# A nanobody interface with a putative Se/S carrier protein

The target is the putative Se/S carrier protein-like domain-containing protein from Carboxydocella.

Target sequence: MIRELIKLKNFCCLVFSSAQQALAAEHIVDTRALPALIIPTPRIITASCGLSLKCRLEDEATVTAVLRAEGIEPEACYICTEGQLPVLKWKGT

Starting nanobody, numbered sequentially along the chain: QVQLQESGGGLVQPGGSLRLSCAASGSSIDIYKMGWYRQAPGKQREPVAISYYFFLLEYAEPVKGRFTISRDNAQNKVYLQMNSLKPEDTAVYYCWLKEYGVPSGSWGQGTQVTVSS

In silico complex, binder last:
């Protein structure tokens, strides 16, 4: 799982409003074994902090639902596709 | 199961430096969180430096700017460079590894660091 996430080139990028929030989210995905990996936010994405969660496109809804249930609202979600600019999928509140 | 072996501890004067090494065997370390904890006499074991895979480094406040954690994935090792050592840094230092989705981590045997005033 982790090696596949590291190599993944087409993914959803969940961005957060602070490094503290991003690290809290990383703890949740690790503890619950969710298919998401903490990464530096891609430089082309404008976000409030430089840490993000990377996951497969098909897994994003599940990851986001669990984070929200734990009281964490990501700032936004981007779709990152190899060779293309990131596309905003949604913005949080 | 990953086995951890620390080395590099010892006696050093205040202001001195030490480099701790942790050799991992059994699996590649690129898929683990790894770090260093320490336990001083009469105190609880506390985190010192944590490497979230190879992306992110976190340090305890008392060691920021003085200690540096690093990885050598080719040699399957993690290091702790400790500079400007103080008597308060005297402790047993433990290498720590966390497998994704497993509740508890794995520990090395520990290496003593003594900073004499």

The structures and binding effects described here, however plausible, are computed rather than measured.

## The helical face and its neighboring loop

Round 1 mutates binder Lys33 to Gly, which greatly loosens predicted binding relative to the starting template. Lys33, in CDR1, forms salt bridges with target Glu26 and Asp30, one helical turn apart. Glycine offers neither charge nor reach, a likely cause of the loss, although the variant cannot be placed reliably on the target.

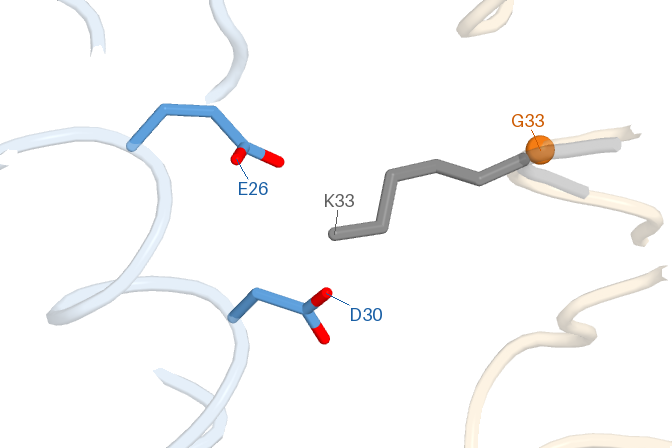
Lys33 (gray) to Gly (orange), laid onto the template's pose, with target Glu26 and Asp30 in blue. Only one of the repeated predictions is pictured each time, with dashes for its possible hydrogen bonds; some don't hold up in repeat predictions, and the text doesn't count them.

In round 2, the variant with Ile31 to Trp and Gly101 to Lys is predicted to bind far less tightly than the template. Binder Ile31 rests against target Ile2 and Arg3, while the backbone of Gly101, in CDR3, hydrogen bonds to target Asp30. The added bulk may be hard to accommodate, but no dependable structure emerges, and neither mutation can be blamed alone.

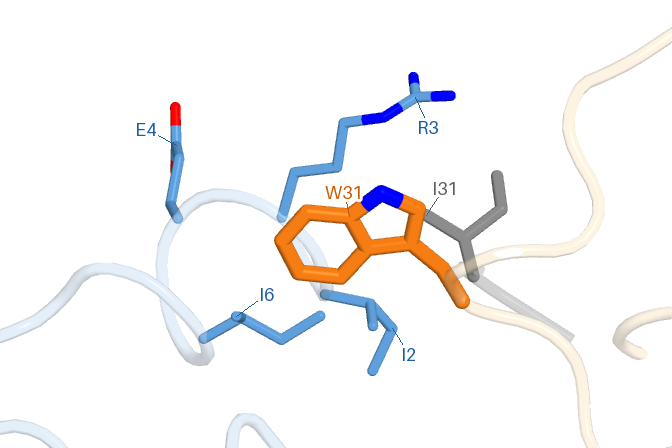
Ile31 to Trp, laid onto the template's pose, with target Ile2, Arg3, Glu4 and Ile6.

Tyr52 to Ser, in round 3, is expected to leave binding about as it is. The CDR2 tyrosine lies against target Leu23 and Glu26, whereas serine makes no lasting contact. The ring therefore seems dispensable here, perhaps helped by a new contact between binder Phe55 and target Ile38. The template keeps Tyr52.

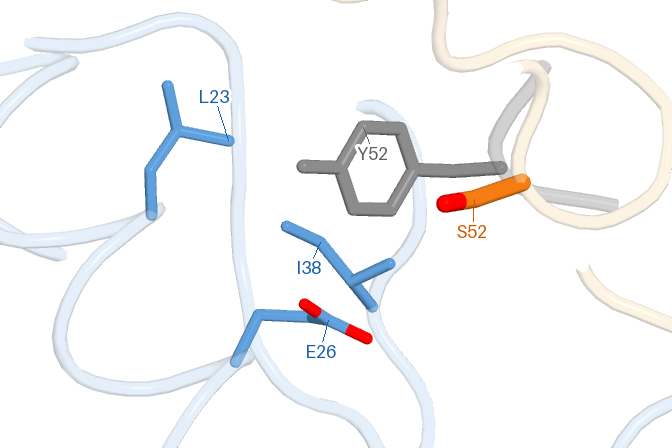
Tyr52 to Ser, with target Leu23, Glu26 and Ile38.

In round 4, Tyr100 to Glu reduces the computed affinity. This CDR3 tyrosine nestles among target Met1, Ile2, Val29, Asp30, Ala33 and Leu34 and hydrogen bonds to the nearby backbone. The variant's position is uncertain, but a carboxylate is probably ill suited to a largely nonpolar site bordered by an aspartate.

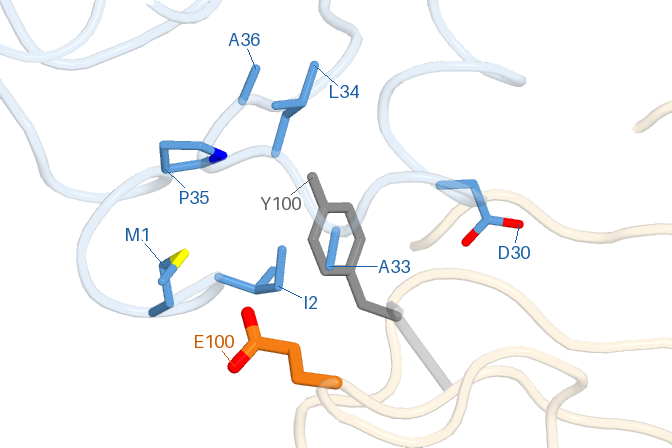
Tyr100 to Glu, with target Met1, Ile2, Asp30 and Ala33 through Ala36.

Engineered together in round 5, Lys33 to Thr, Tyr53 to His and Tyr100 to Trp sharply loosen predicted binding. They replace the salt-bridging lysine, a ring that meets target Leu37, and the well-packed CDR3 tyrosine. The complex is too uncertain to interpret, though round 1 suggests that losing the lysine contributes.

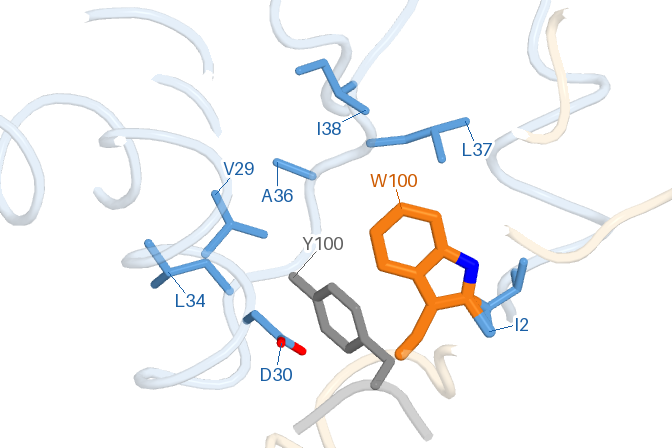
Tyr100 to Trp, with target Ile2, Val29, Asp30, Leu34 and Leu37.

## The periphery and the CDR3 aromatic site

The round 6 variant, Ser28 to Asp with Glu58 to Gln, is predicted to bind more tightly and becomes the template. Binder position 28 only grazes target Arg3 before and after, and position 58 goes from packing against target Leu23 to brushing Leu23 and Leu51. These contacts do not explain the gain. It may help to add negative charge near an arginine, or to remove it beside leucines.

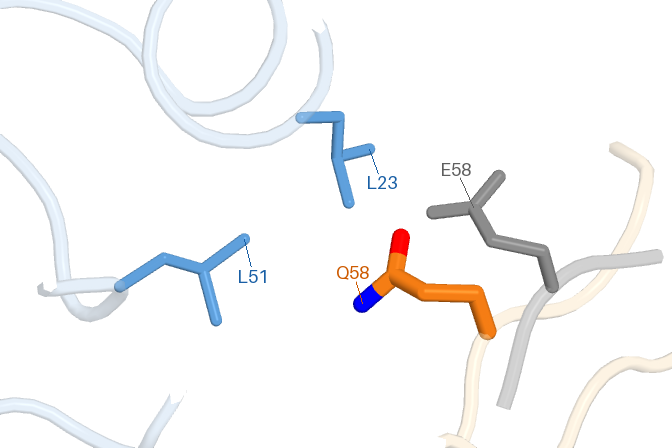
Glu58 to Gln, with target Leu23 and Leu51.

In round 7, Tyr100 to Phe is expected to leave binding essentially unchanged, and it is not adopted. Phenylalanine keeps the same packing partners while giving up hydrogen bonds to the backbone of target Val29, Leu34 and Ala36. The ring apparently matters more than its hydroxyl.

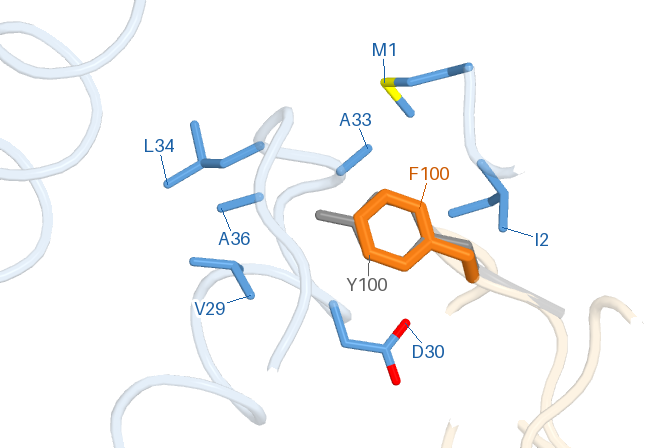
Tyr100 to Phe, with target Ile2, Val29, Leu34 and Ala36.

## The exposed strand and the loop before it

Phe55 to Leu, in round 8, enhances the modelled affinity and is carried forward. In the template, this CDR2 phenylalanine contacts target Ile6 and Ile39, while leucine contacts Ile6 and Leu37. A smaller, branched side chain may fit better between these helix and strand residues, even though binder Phe54 loses target Ile6 and binder Tyr100 loses target Val29.

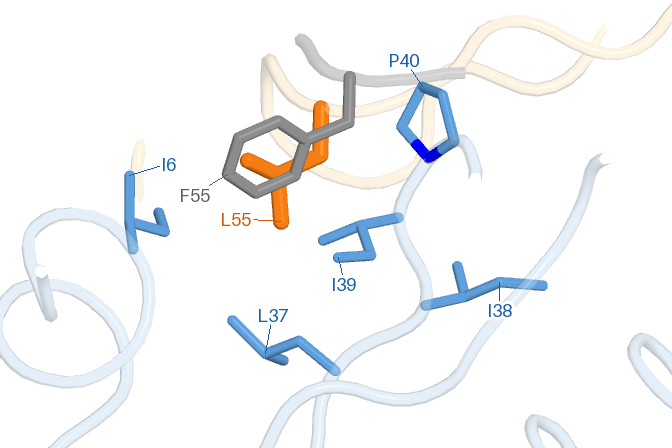
Phe55 to Leu, with target Ile6 and Leu37 through Pro40.

Round 9 combines binder Asp30 to Asn, Ile31 to Asp, Tyr53 to Leu and Gly101 to Asp, and predicted binding loosens greatly. The binder shifts, and its Asp31 pairs with target Arg3 as positions 28 and 30 lose their salt bridges to it. Leu53 still meets target Leu37, but Leu55 leaves target Ile6 and Leu37. Position 101 loses its hydrogen bonds to target Asp30, possibly through repulsion between the two acids.

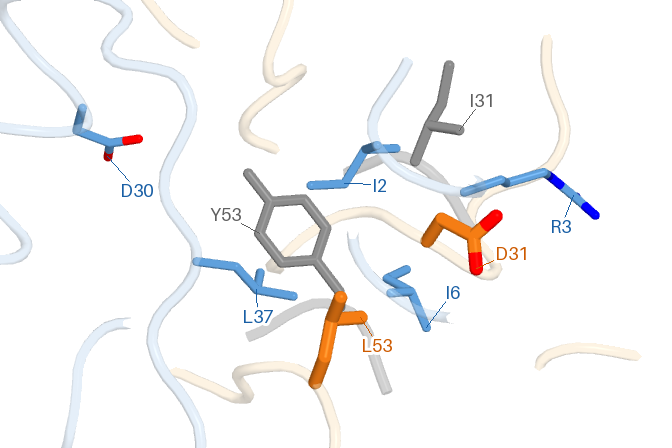
Tyr53 to Leu and Ile31 to Asp, with target Ile2, Arg3, Ile6 and Leu37.

With Phe54 to Met, Glu99 to Arg and Tyr100 to Phe, the round 10 variant is predicted to bind more tightly and replaces the template. Neither residue at 54 makes a persistent contact, and Phe100 keeps the tyrosine's packing without its hydrogen bonds. Position 99 only skims target Asp30, so the contacts offer no clear explanation, although a positive charge near that acid could be favorable.

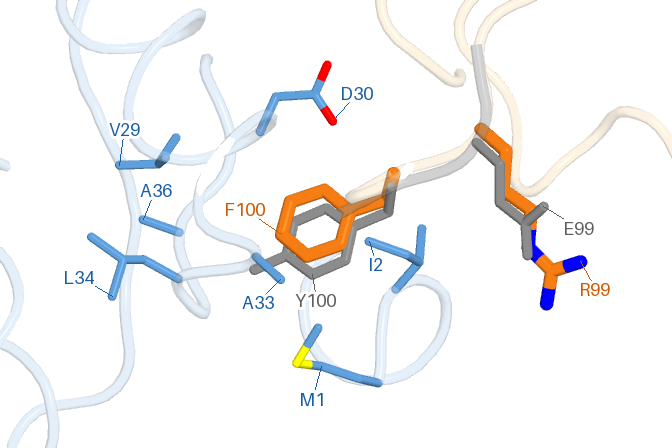
Tyr100 to Phe and Glu99 to Arg, with target Met1, Ile2, Asp30, Ala33 and Leu34.

Gly101 to Leu, in round 11, is expected to weaken binding and is set aside. Leucine reaches Ala33, Leu34 and Pro35 in the target loop, but the backbone hydrogen bonds to target Asp30 disappear, as does the salt bridge from binder Asp28 to target Arg3. On this template, the new packing seems not to repay those losses.

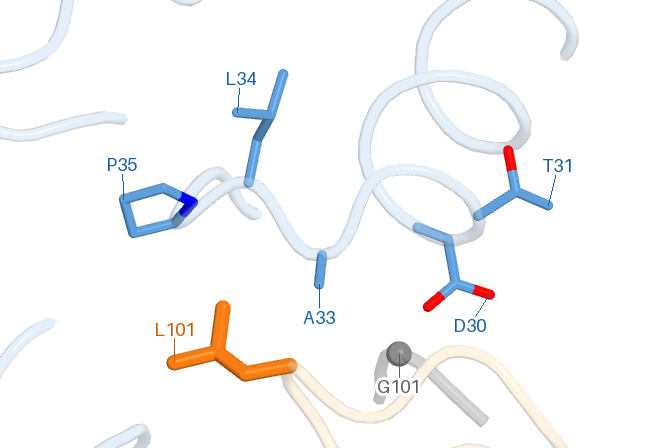
Gly101 to Leu, with target Asp30, Thr31, Ala33, Leu34 and Pro35.

In round 12, Tyr32 to His, Tyr53 to Val, Leu55 to Gly and Gly101 to Leu together enhance the computed affinity, and all four enter the template. The binder settles into a different pose. Val53 keeps target Ile2 and Ile6, Gly55 makes no stable contact, and Met54 takes over the former partners of Leu55, target Ile6, Leu37 and Ile39. Position 32 remains without a steady partner, and Leu101 again covers the target loop. Smaller CDR2 side chains may permit a pose that suits this leucine, though the individual contributions are unresolved.

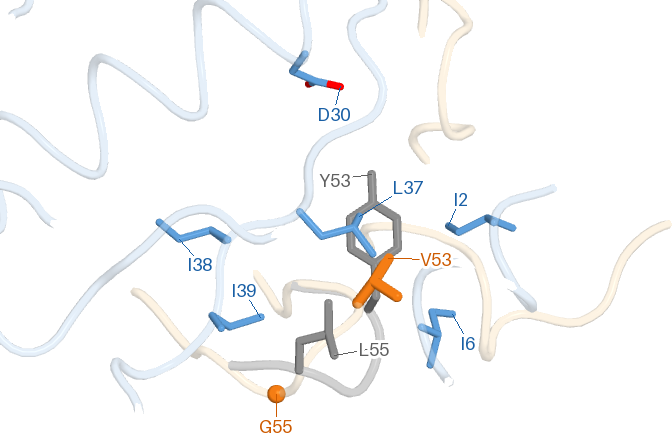
Tyr53 to Val and Leu55 to Gly, with target Ile2, Ile6, Leu37 and Ile39.

## Target Arg3 and the patch around Leu51

Introduced into the template in round 13, Asp28 to Gly loosens predicted binding. Its salt bridge to target Arg3 vanishes, along with that of binder Asp30 and the packing of binder Ile31 against target Ile2 and Arg3. Binder Asp30 and His32 find other contacts, but the result suggests that Asp28 helps hold CDR1 in a favorable position.

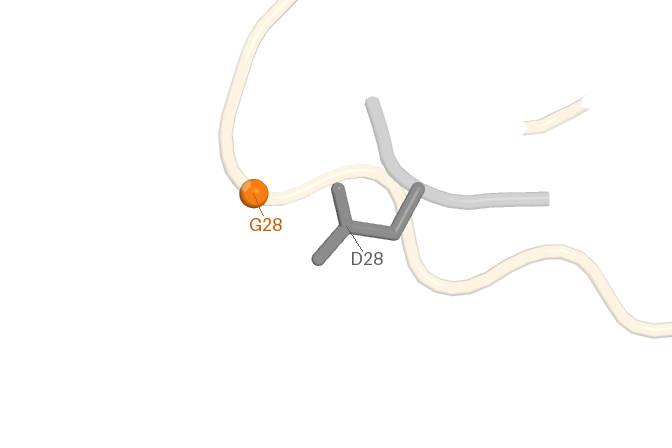
Asp28 to Gly, with the template laid onto the new pose and no target residue near enough to draw.

The round 14 variant carries Asp28 to Trp, Leu56 to Ile, Phe100 to Trp and Leu101 to Val, and is predicted to bind less tightly than the template. Ile56 and Trp100 touch more of the target, whereas the shorter Val101 retains only target Ala33. CDR1 loses the same Arg3 interactions as in round 13, so the broader packing is plausibly outweighed by losses elsewhere.

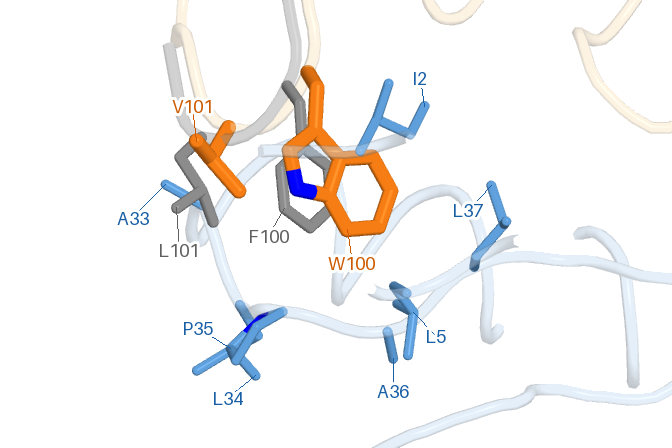
Phe100 to Trp and Leu101 to Val, with target Ile2, Leu5 and Ala33 through Leu37.

In round 15, binder Asp28 to Arg, Asp30 to Gly, Met54 to Gln and Leu56 to Val are expected to leave binding about the same, and the template stands. Both salt bridges to target Arg3 are lost, and Gln54 no longer meets target Leu37. Val56, however, adds target Ile39 and Pro40 to its contacts, so the outcome may conceal opposing effects.

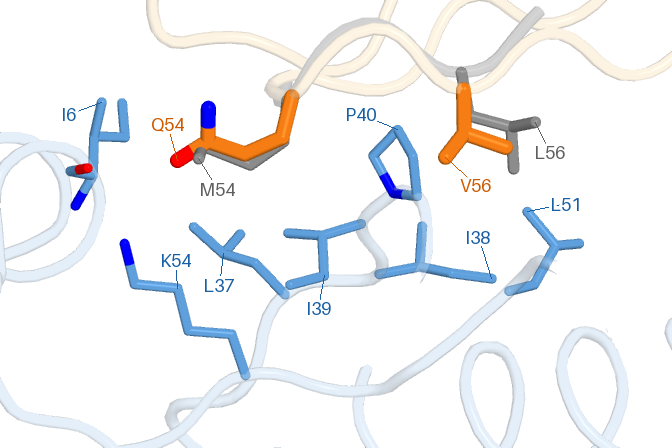
Met54 to Gln and Leu56 to Val, with target Ile6, Leu37 through Pro40, and Leu51.

Asp28 to Gln, Leu56 to Lys and Phe100 to Trp, in round 16, greatly reduce the modelled affinity. Gln28 merely brushes target Arg3, and Trp100 trades target Leu37 for Met1 and a hydrogen bond to the Ala36 backbone. Lys56 keeps target Leu51 but loses Ile38. Placing a charge on this nonpolar patch is probably costly, although that mutation is not tested alone.

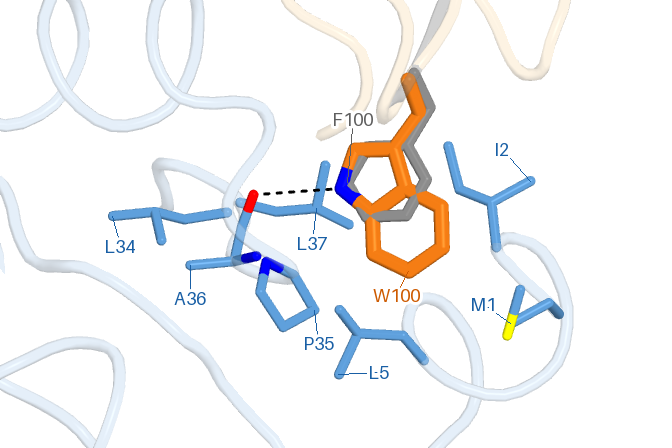
Phe100 to Trp, with target Met1, Ile2, Leu5, Pro35 and Ala36.

On its own in round 17, Leu56 to Val tightens predicted binding and is retained. Valine keeps target Ile38 and Leu51 and adds Ile39 and Pro40, while binder Tyr52 gains target Leu23. Isoleucine reaches the same strand residues in round 14, suggesting that branching near the backbone suits this surface. The result also implies that the other three mutations of round 15 carry a net cost.

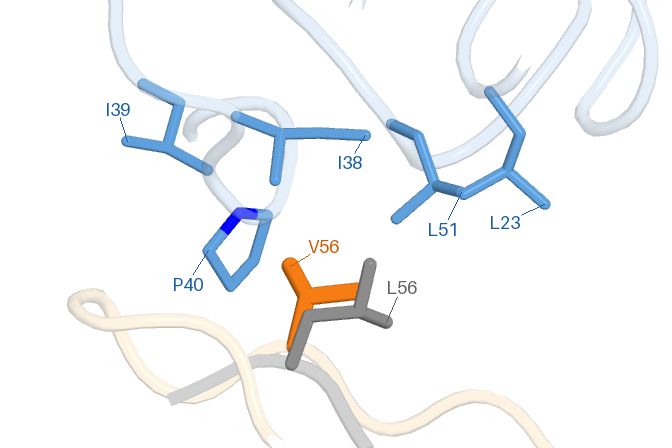
Leu56 to Val, with target Leu23, Ile38, Ile39, Pro40 and Leu51.

## The acidic pair on the helix

In round 18, the Lys33 to Leu variant is predicted to bind less tightly than the template. Leucine makes only glancing contact with target Glu26 and Asp30 in place of the salt bridges, and binder Tyr52 loses target Leu23. Together with the glycine and threonine variants, this points to a need for positive charge that bulk alone cannot meet.

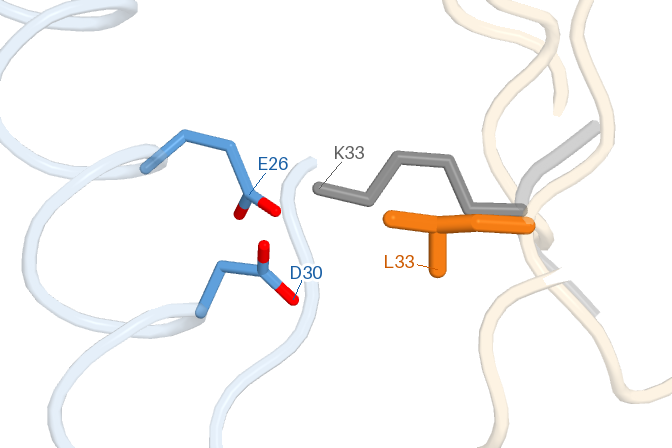
Lys33 to Leu, with target Glu26 and Asp30.

## The interface as a whole

The best design is the round 17 template, which is predicted to bind far better than the starting nanobody and has a confidently modelled interface. Its new residues are Asp28, His32, Val53, Met54, Gly55, Val56, Gln58, Arg99, Phe100 and Leu101.

Final sequence: QVQLQESGGGLVQPGGSLRLSCAASGSDIDIHKMGWYRQAPGKQREPVAISYVMGVLQYAEPVKGRFTISRDNAQNKVYLQMNSLKPEDTAVYYCWLKRFLVPSGSWGQGTQVTVSS

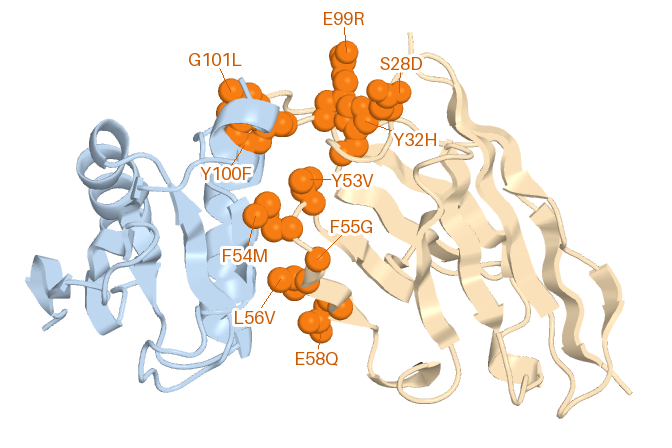
The final complex, with the target pale blue, the binder pale orange and side chains that differ from the start as orange spheres.

The predictions favor a binder that combines complementary charges with closely fitted nonpolar side chains. Binder Lys33 pairs with target Glu26 and Asp30, binder Lys98 also engages that aspartate, and acids at binder positions 28 and 30 hold target Arg3. Binder Ile31, Val53 and Met54 cover the nonpolar surface running from target Ile2 and Ile6 to Leu37 and Ile39, and a compact valine at 56 suits the strand beside target Leu51. Binder position 100 favors an aromatic ring, with no need for a hydroxyl, while leucine at 101 is favored only in the combination that includes smaller residues at 53 and 55.

The predictions argue against removing the charge from binder Lys33 or Asp28, against an acid at 100, and probably against a charge at 56. Every variant with tryptophan at 28, 31 or 100 also fares worse, though always alongside other mutations, so fit and charge appear to be better guides than added bulk.